Designing a minibinder against immunity protein 70

Much of this site on immunity protein 70, from a polymorphic toxin system of Pseudomonadota, is made of loops. They mix exposed backbone groups and acidic side chains with small nonpolar patches, so a binder faced the problem of covering the greasy spots while finding partners for the polar groups it buried. Nothing here was measured: both the structures and the effects of mutations came from a structure prediction model.

Target sequence: MGIGIQLGRVTDEIGSSDFLYAFFSTITGNLEPDGWGSRFPIIMKQFYTGCVQKSDAAAALSEMHVIRTELAEMPPAHAIWSLDDRAQRPPWGDDIAPEIDSLGTYFVTAHGRDLITLLIDVLEALQEGEDTSARIVDY

Starting binder: QLSRAEFVAAFYSEFQKFLQKFRPARDRFYRRKRRGEEEEESEEEIEFKRRLEEFKEIAREYNLPEYYFSTQ

Folding the sequences together gives this model.
Amino acid sequence: MGIGIQLGRVTDEIGSSDFLYAFFSTITGNLEPDGWGSRFPIIMKQFYTGCVQKSDAAAALSEMHVIRTELAEMPPAHAIWSLDDRAQRPPWGDDIAPEIDSLGTYFVTAHGRDLITLLIDVLEALQEGEDTSARIVDY
Amino acid sequence: QLSRAEFVAAFYSEFQKFLQKFRPARDRFYRRKRRGEEEEESEEEIEFKRRLEEFKEIAREYNLPEYYFSTQ
């Protein structure tokens, strides 16, 4: 099952639901010691479970910039594939591209896009454009 | 010689490296598109799409787990 992010009539592919969950697991497990959404409620709760409204786009962007900055300070080994099973490893194991030196560049979508950059670009377009929400969808 | 588990790991390792190789070009393409700039299909874009389809064909042929993308 493929997961994408929809803004208006455009859907950008992300990957599998497992891949998306790994991204959110990595955020909360490394950056949210008080639990899921304790620091990033818009990204971790609204976006992950539904959508971000245009009125929340600025706050969502602020959260994503903090996420990008803090993940960029962490090594790839700190990736968490699943919060539910911390022993589970990514399917590609530890043999990753040498250019990946932090969690800030670790997550690349199935269509070759930096996931953090994609999310920021979509939220910027939501804030600046005519669409009322950005939504994670099945496709 | 490789077990199925080793083949799956090798496949997704190579796929991840392939995605990283093209990430800068893909990010540039979508940034220009979002700004409304007219897009020319670059040789990098053509090559990316061709190679992505090759990875998908292998995943479908060998019924590999859908950890990263749908094979449907």
């Amino acid at each position: 099952m493929g997961i994408g992010i929809q803004l208006g009539r455009v859907t950008d592919e992300i990957g599998s639901s497992d891949f998306l969950y790994a991204f959110f697991s990595t955020i909360t497990g490394n950056l949210e010691p008080d639990g899921w959404g304790s620091r990033f409620p818009i990204i971790m709760k609204q976006f992950y479970t539904g959508c971000v409204q245009k009125s929340d786009a600025a706050a969502a962007l602020s959260e994503m910039h903090v996420i990008r900055t803090e993940l960029a300070e962490m090594p790839p080994a700190h990736a968490i594939w699943s919060l539910d099973d911390r022993a589970q490893r990514p399917p590609w194991g530890d043999d990753i591209a040498p250019e990946i030196d932090s969690l800030g560049t670790y997550f690349v979508t199935a269509h070759g896009r930096d996931l953090i950059t994609l999310l920021i670009d979509v939220l910027e377009a939501l804030q600046e454009g005519e669409d009322t929400s950005a939504r994670i969808v099945d496709y | 010689q490789l077990s199925r588990a080793e083949f799956v790991a090798a496949f997704y390792s190579e796929f991840q490296k392939f995605l990283q190789k093209f990430r800068p070009a893909r990010d540039r393409f979508y940034r220009r598109k979002r700004r409304g700039e007219e897009e020319e299909e670059s040789e990098e874009e053509i090559e990316f799409k061709r190679r992505l389809e090759e990875f998908k064909e292998i995943a479908r042929e060998y019924n590999l787990p859908e950890y990263y993308f749908s094979t449907q």

The 72-residue binder laid its first helix across the target's loops, with further contacts from its second helix and a loop near its C-terminus. Each candidate was made from the running best and compared with it. All mutations were in the binder.

The first candidate was S13N. In the binder's first helix, S13 hydrogen-bonded to target D95, including its backbone. Predicted affinity fell sharply. The model could not place the variant reliably, so its contacts were unknown, but the longer amide may have been unable to reproduce the short reach of the serine hydroxyl.

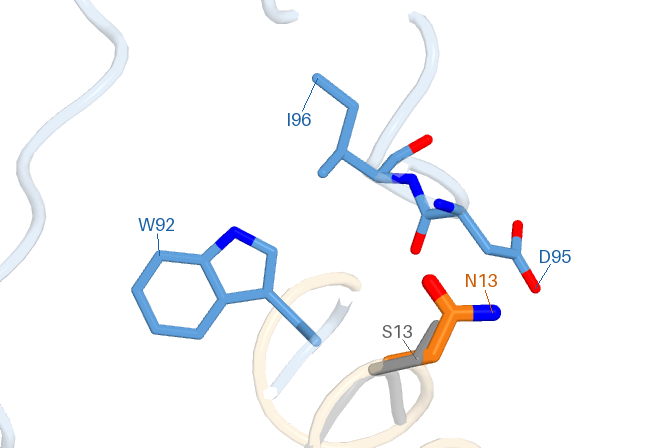
S13N laid onto the earlier pose, with the old side chain in gray, the new one in orange and target W92, D95 and I96 in blue. Each close-up shows one of several predicted models, with close polar atoms joined by dashes; a bond that most other predictions lack is treated as absent in the text.

F48W enlarged a ring in the second helix that rested against target H111 and G112. This candidate was a poorer predicted binder, and its position on the target was uncertain. An indole may have been too bulky for a spot so close to the target's backbone.

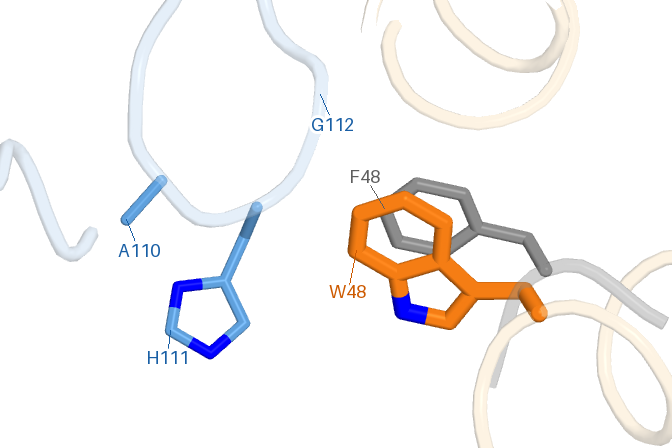
F48W beside target A110, H111 and G112.

Y12L replaced a first-helix tyrosine that lay against target P91 and W92. It was predicted to diminish binding greatly, and no dependable binding mode emerged. Proline and tryptophan both pair well with a flat aromatic face, which a branched leucine could not offer.

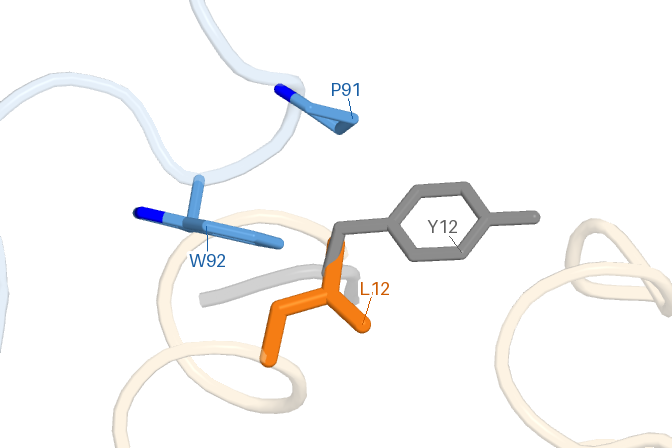
Y12L with target P91 and W92.

Farther along that helix, Y30G removed a ring that leaned on target R113. The variant was inferior by the score and could not be placed with confidence. Glycine left nothing to cover the arginine and also tends to loosen helices, so either effect might have been responsible.

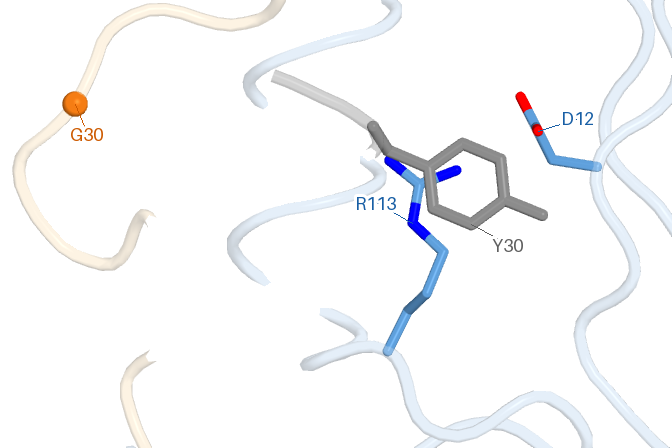
Y30G laid onto the earlier pose, near target D12 and R113.

D27R reversed the charge of a first-helix residue that hydrogen-bonded to the backbone of target D114. The result was expected to be a much weaker binder. Its geometry was unresolved, but arginine could not have accepted a hydrogen bond as aspartate did, and it would have brought positive charge near target R113.

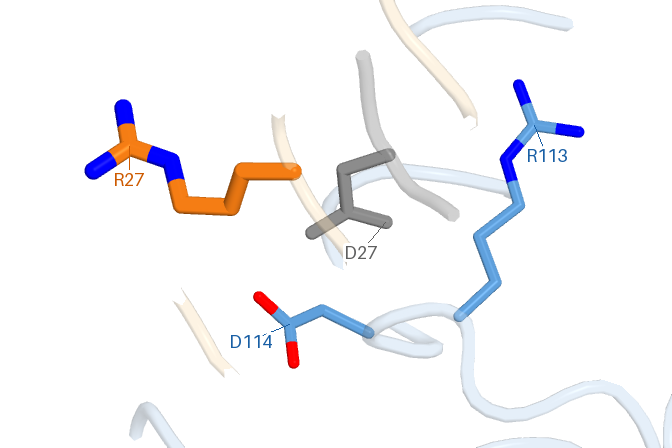
D27R with target R113 and D114.

S13T returned to the serine that bonded to target D95, this time keeping a hydroxyl. Predicted affinity dropped steeply, again without a trustworthy structure. Since asparagine and threonine are both larger than serine, the simplest inference was that this position had little spare room.

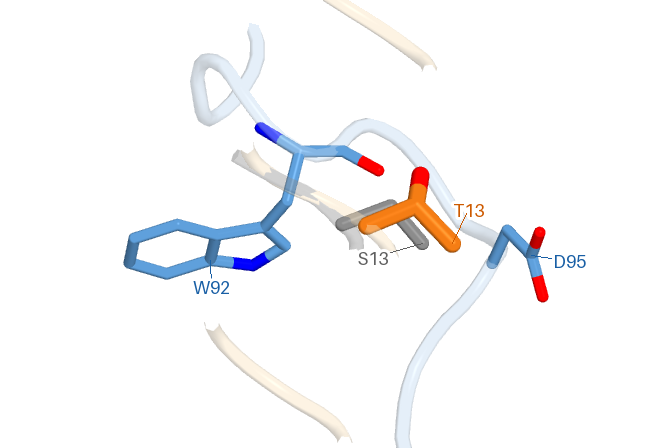
S13T laid onto the earlier pose, beside target W92 and D95.

Q20K altered a mid-helix glutamine that touched target A97, I100 and V108. It was far inferior by the score, and the model settled on no clear arrangement. Those target residues are nonpolar, and burying a charged amine among them would probably have been costly.

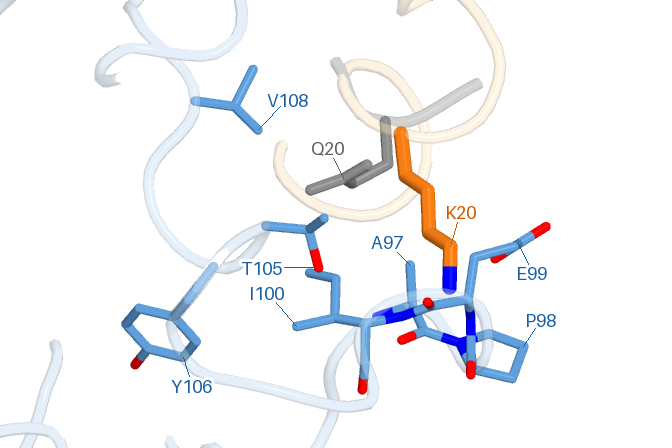
Q20K laid onto the earlier pose, among target residues including A97, I100 and V108.

A9E lengthened a residue early in the first helix that only grazed target P91 and W92. Predicted affinity rose, and this candidate became the running best. E9 lay against target W92 and G93, while binder S13 lost one hydrogen bond to target D95 and binder Q16 lost its bond to the backbone of target A97. No salt bridge appeared at E9, so the benefit may have come from its longer reach across the loop.

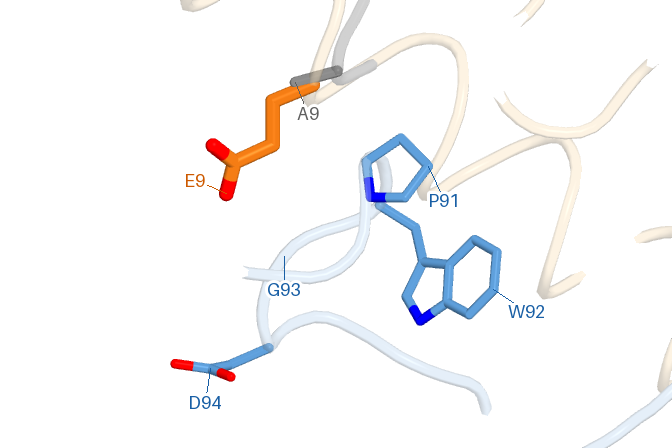
A9E next to target P91, W92, G93 and D94.

With E9 in place, D27W put an indole where aspartate bonded to the backbone of target D114. This was a far poorer predicted binder, with no reliable placement. Arginine and tryptophan differ in charge, but both are large and lack a carboxylate, which suggested that the position needed a compact hydrogen-bond acceptor.

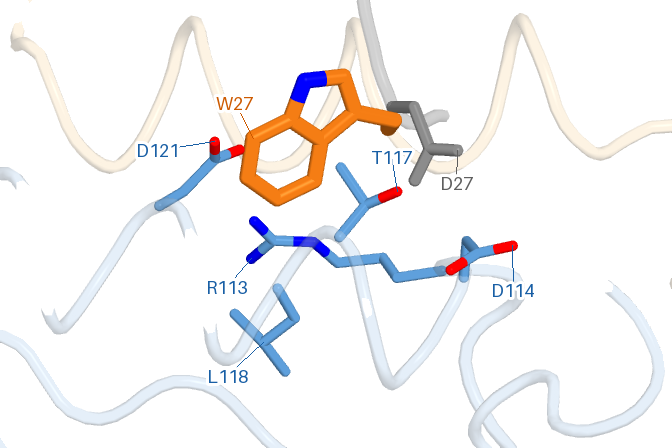
D27W laid onto the earlier pose, near target R113, D114, T117, L118 and D121.

Y12W and L19Y came together, enlarging first-helix residues that contacted target P91 and W92, and target A110, respectively. The pair was predicted to diminish binding severely, and the complex was poorly defined. Crowding at either position was plausible, but the two effects could not be separated.

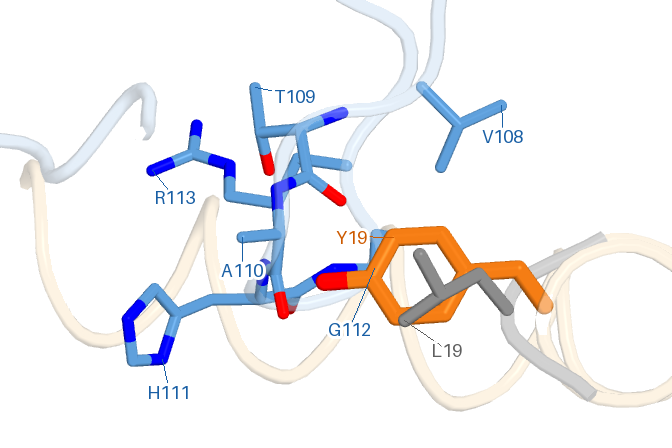
L19Y laid onto the earlier pose, alongside target residues V108 through R113.

F69T changed a residue in the binder's C-terminal loop that brushed target S16 and A110. Predicted affinity fell a long way, and the variant found no convincing position. Such light contacts did not explain so large an effect, though the ring may have helped hold the binder's own loop in shape.

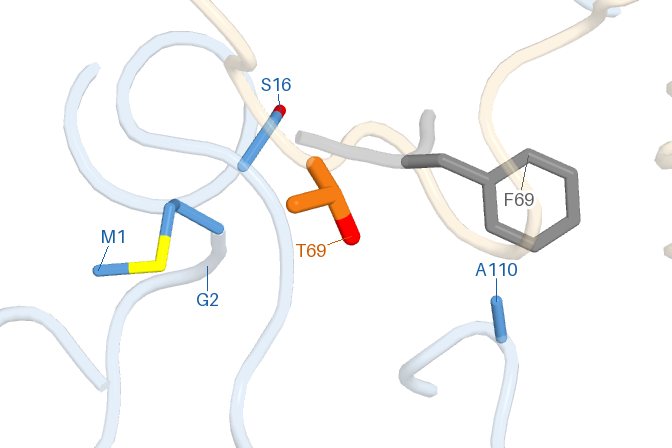
F69T with target M1, G2, S16 and A110.

R26M replaced a first-helix arginine that hydrogen-bonded to the backbone of target H111 and lay over target G112. The candidate was superior by the score and took over as the running best. Methionine kept the glycine contact without the hydrogen bond. Elsewhere, binder Q16 regained its bond to target A97, binder L19 reached target V108, and binder R23 lost hold of target T105. A neutral chain may have covered the glycine at a lower desolvation cost, while removing a positive charge near target R113.

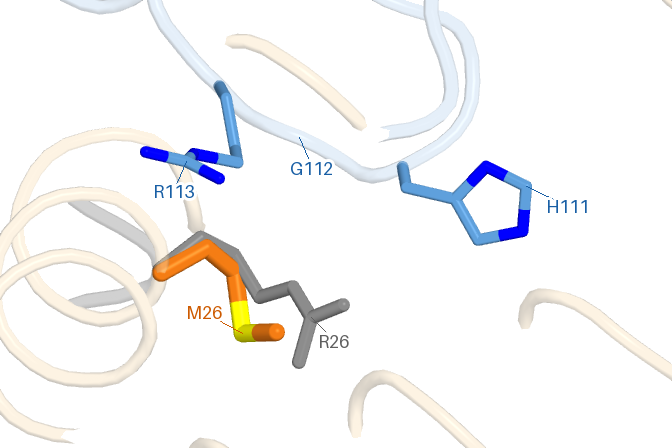
R26M beside target H111, G112 and R113.

Q20V shortened the glutamine that touched target A97, I100 and V108 and by then also bonded to the backbone of target T105. It was predicted to boost binding and was carried forward. Valine sat against target A97, E99 and I100, and binder R23 recovered its bond to the T105 backbone. Taken with the lysine result, this suggested that the patch preferred a compact nonpolar group to a long polar or charged one.

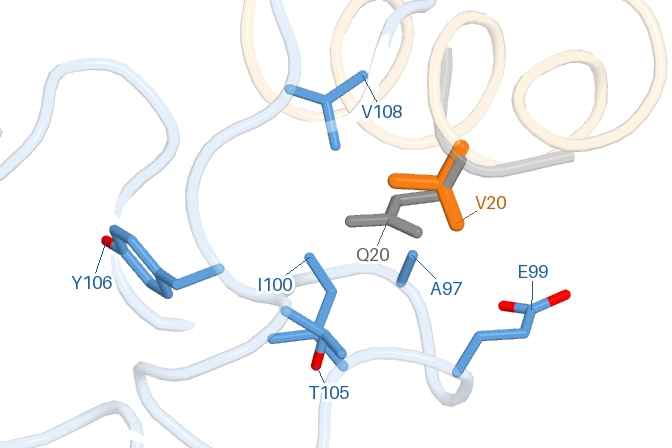
Q20V among target A97, E99, I100, T105, Y106 and V108.

The next candidate combined L19A and K49F. Binder L19 contacted target V108 and A110, whereas K49, in the second helix, had no persistent partner on the target. The double mutant was expected to be a stronger binder and became the running best. A19 only skimmed target V108, T109 and G112, and F49 just reached target H111. Binder F15 now met target A110, V20 met target V108, and E66 bonded to the backbone of target M1, while binder E9 left target W92 and Y68 left target A110. A smaller residue at 19 may have let the helix settle differently, but neither mutation could be credited alone.

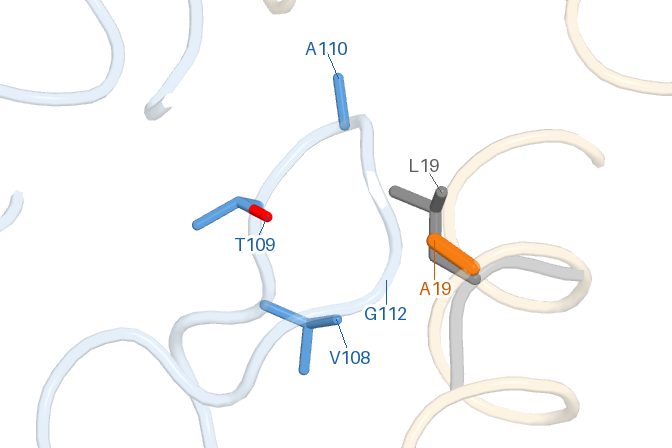
L19A facing target V108, T109, A110 and G112.

Y67K and S70P both changed the C-terminal loop. Binder Y67 used its backbone to bond to target S16 and also touched target P91, while S70 made slight contact with target M1 and G2. Predicted affinity was essentially unchanged, and the running best stayed as it was. K67 kept both interactions, and P70 rested on target G2 and G15. Binder E9 regained target W92, and R23 lost target V108. A bond made through the backbone can survive a change of side chain, which may partly explain the tolerance.

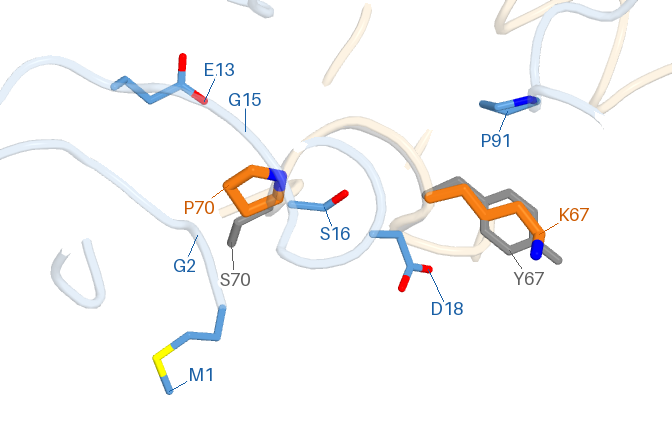
Y67K and S70P near target residues including G2, G15, S16 and P91.

R34K was paired with F69H. In the running best, binder R34 formed a salt bridge with target D12, and F69 lay against target A110. This candidate was a much poorer predicted binder, and neither mutation was kept. K34 preserved the salt bridge, but H69 had no lasting contact with the target. Together with F69T, that pointed toward a need for a nonpolar ring at 69, although a contribution from R34K could not be excluded.

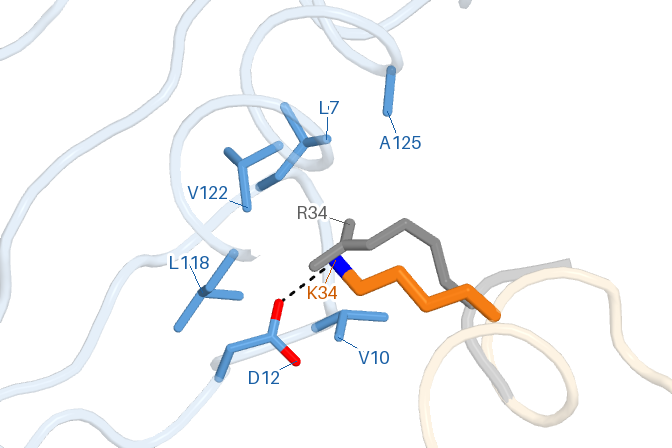
R34K near target residues including V10, D12 and L118.

The best design overall carried A9E, L19A, Q20V, R26M and K49F. It was a far better predicted binder than the starting design, and its interface was modelled with confidence.

Final binder: QLSRAEFVEAFYSEFQKFAVKFRPAMDRFYRRKRRGEEEEESEEEIEFFRRLEEFKEIAREYNLPEYYFSTQ

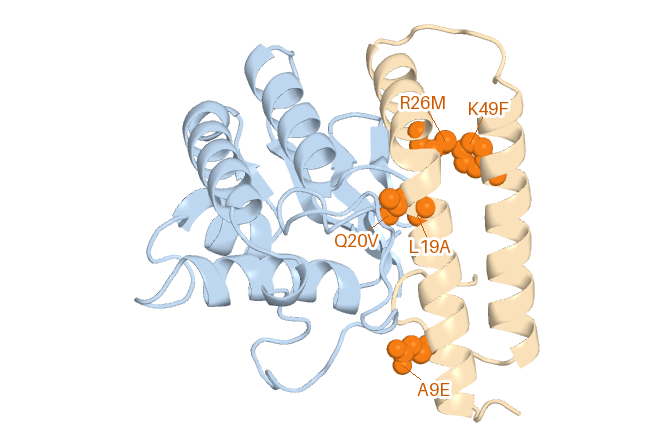
The whole final complex, with the target in pale blue, the binder in pale orange and the side chains that differ from the start as orange spheres.

The predictions favored a binder whose first helix kept several closely matched residues: tyrosine at 12 against target P91 and W92, serine at 13 beside target D95, aspartate at 27 meeting target R113 and the D114 backbone, and tyrosine at 30 over target H111 and R113. They also favored phenylalanine at 48 and 69, beside the target's A110 to G112 stretch. Binder Q16, K17, R23 and Y68 supplied hydrogen bonds or salt bridges to the target, but were never varied.

Predicted affinity benefited from glutamate at binder position 9, a compact nonpolar side chain at 20, a neutral flexible one at 26, and alanine at 19 together with phenylalanine at 49. The changes to avoid, by these predictions, were extra bulk at 13, 27 or 48, joint enlargement of 12 and 19, positive charge at 20 or 27, loss of the ring at 12 or 30, and a polar residue at 69.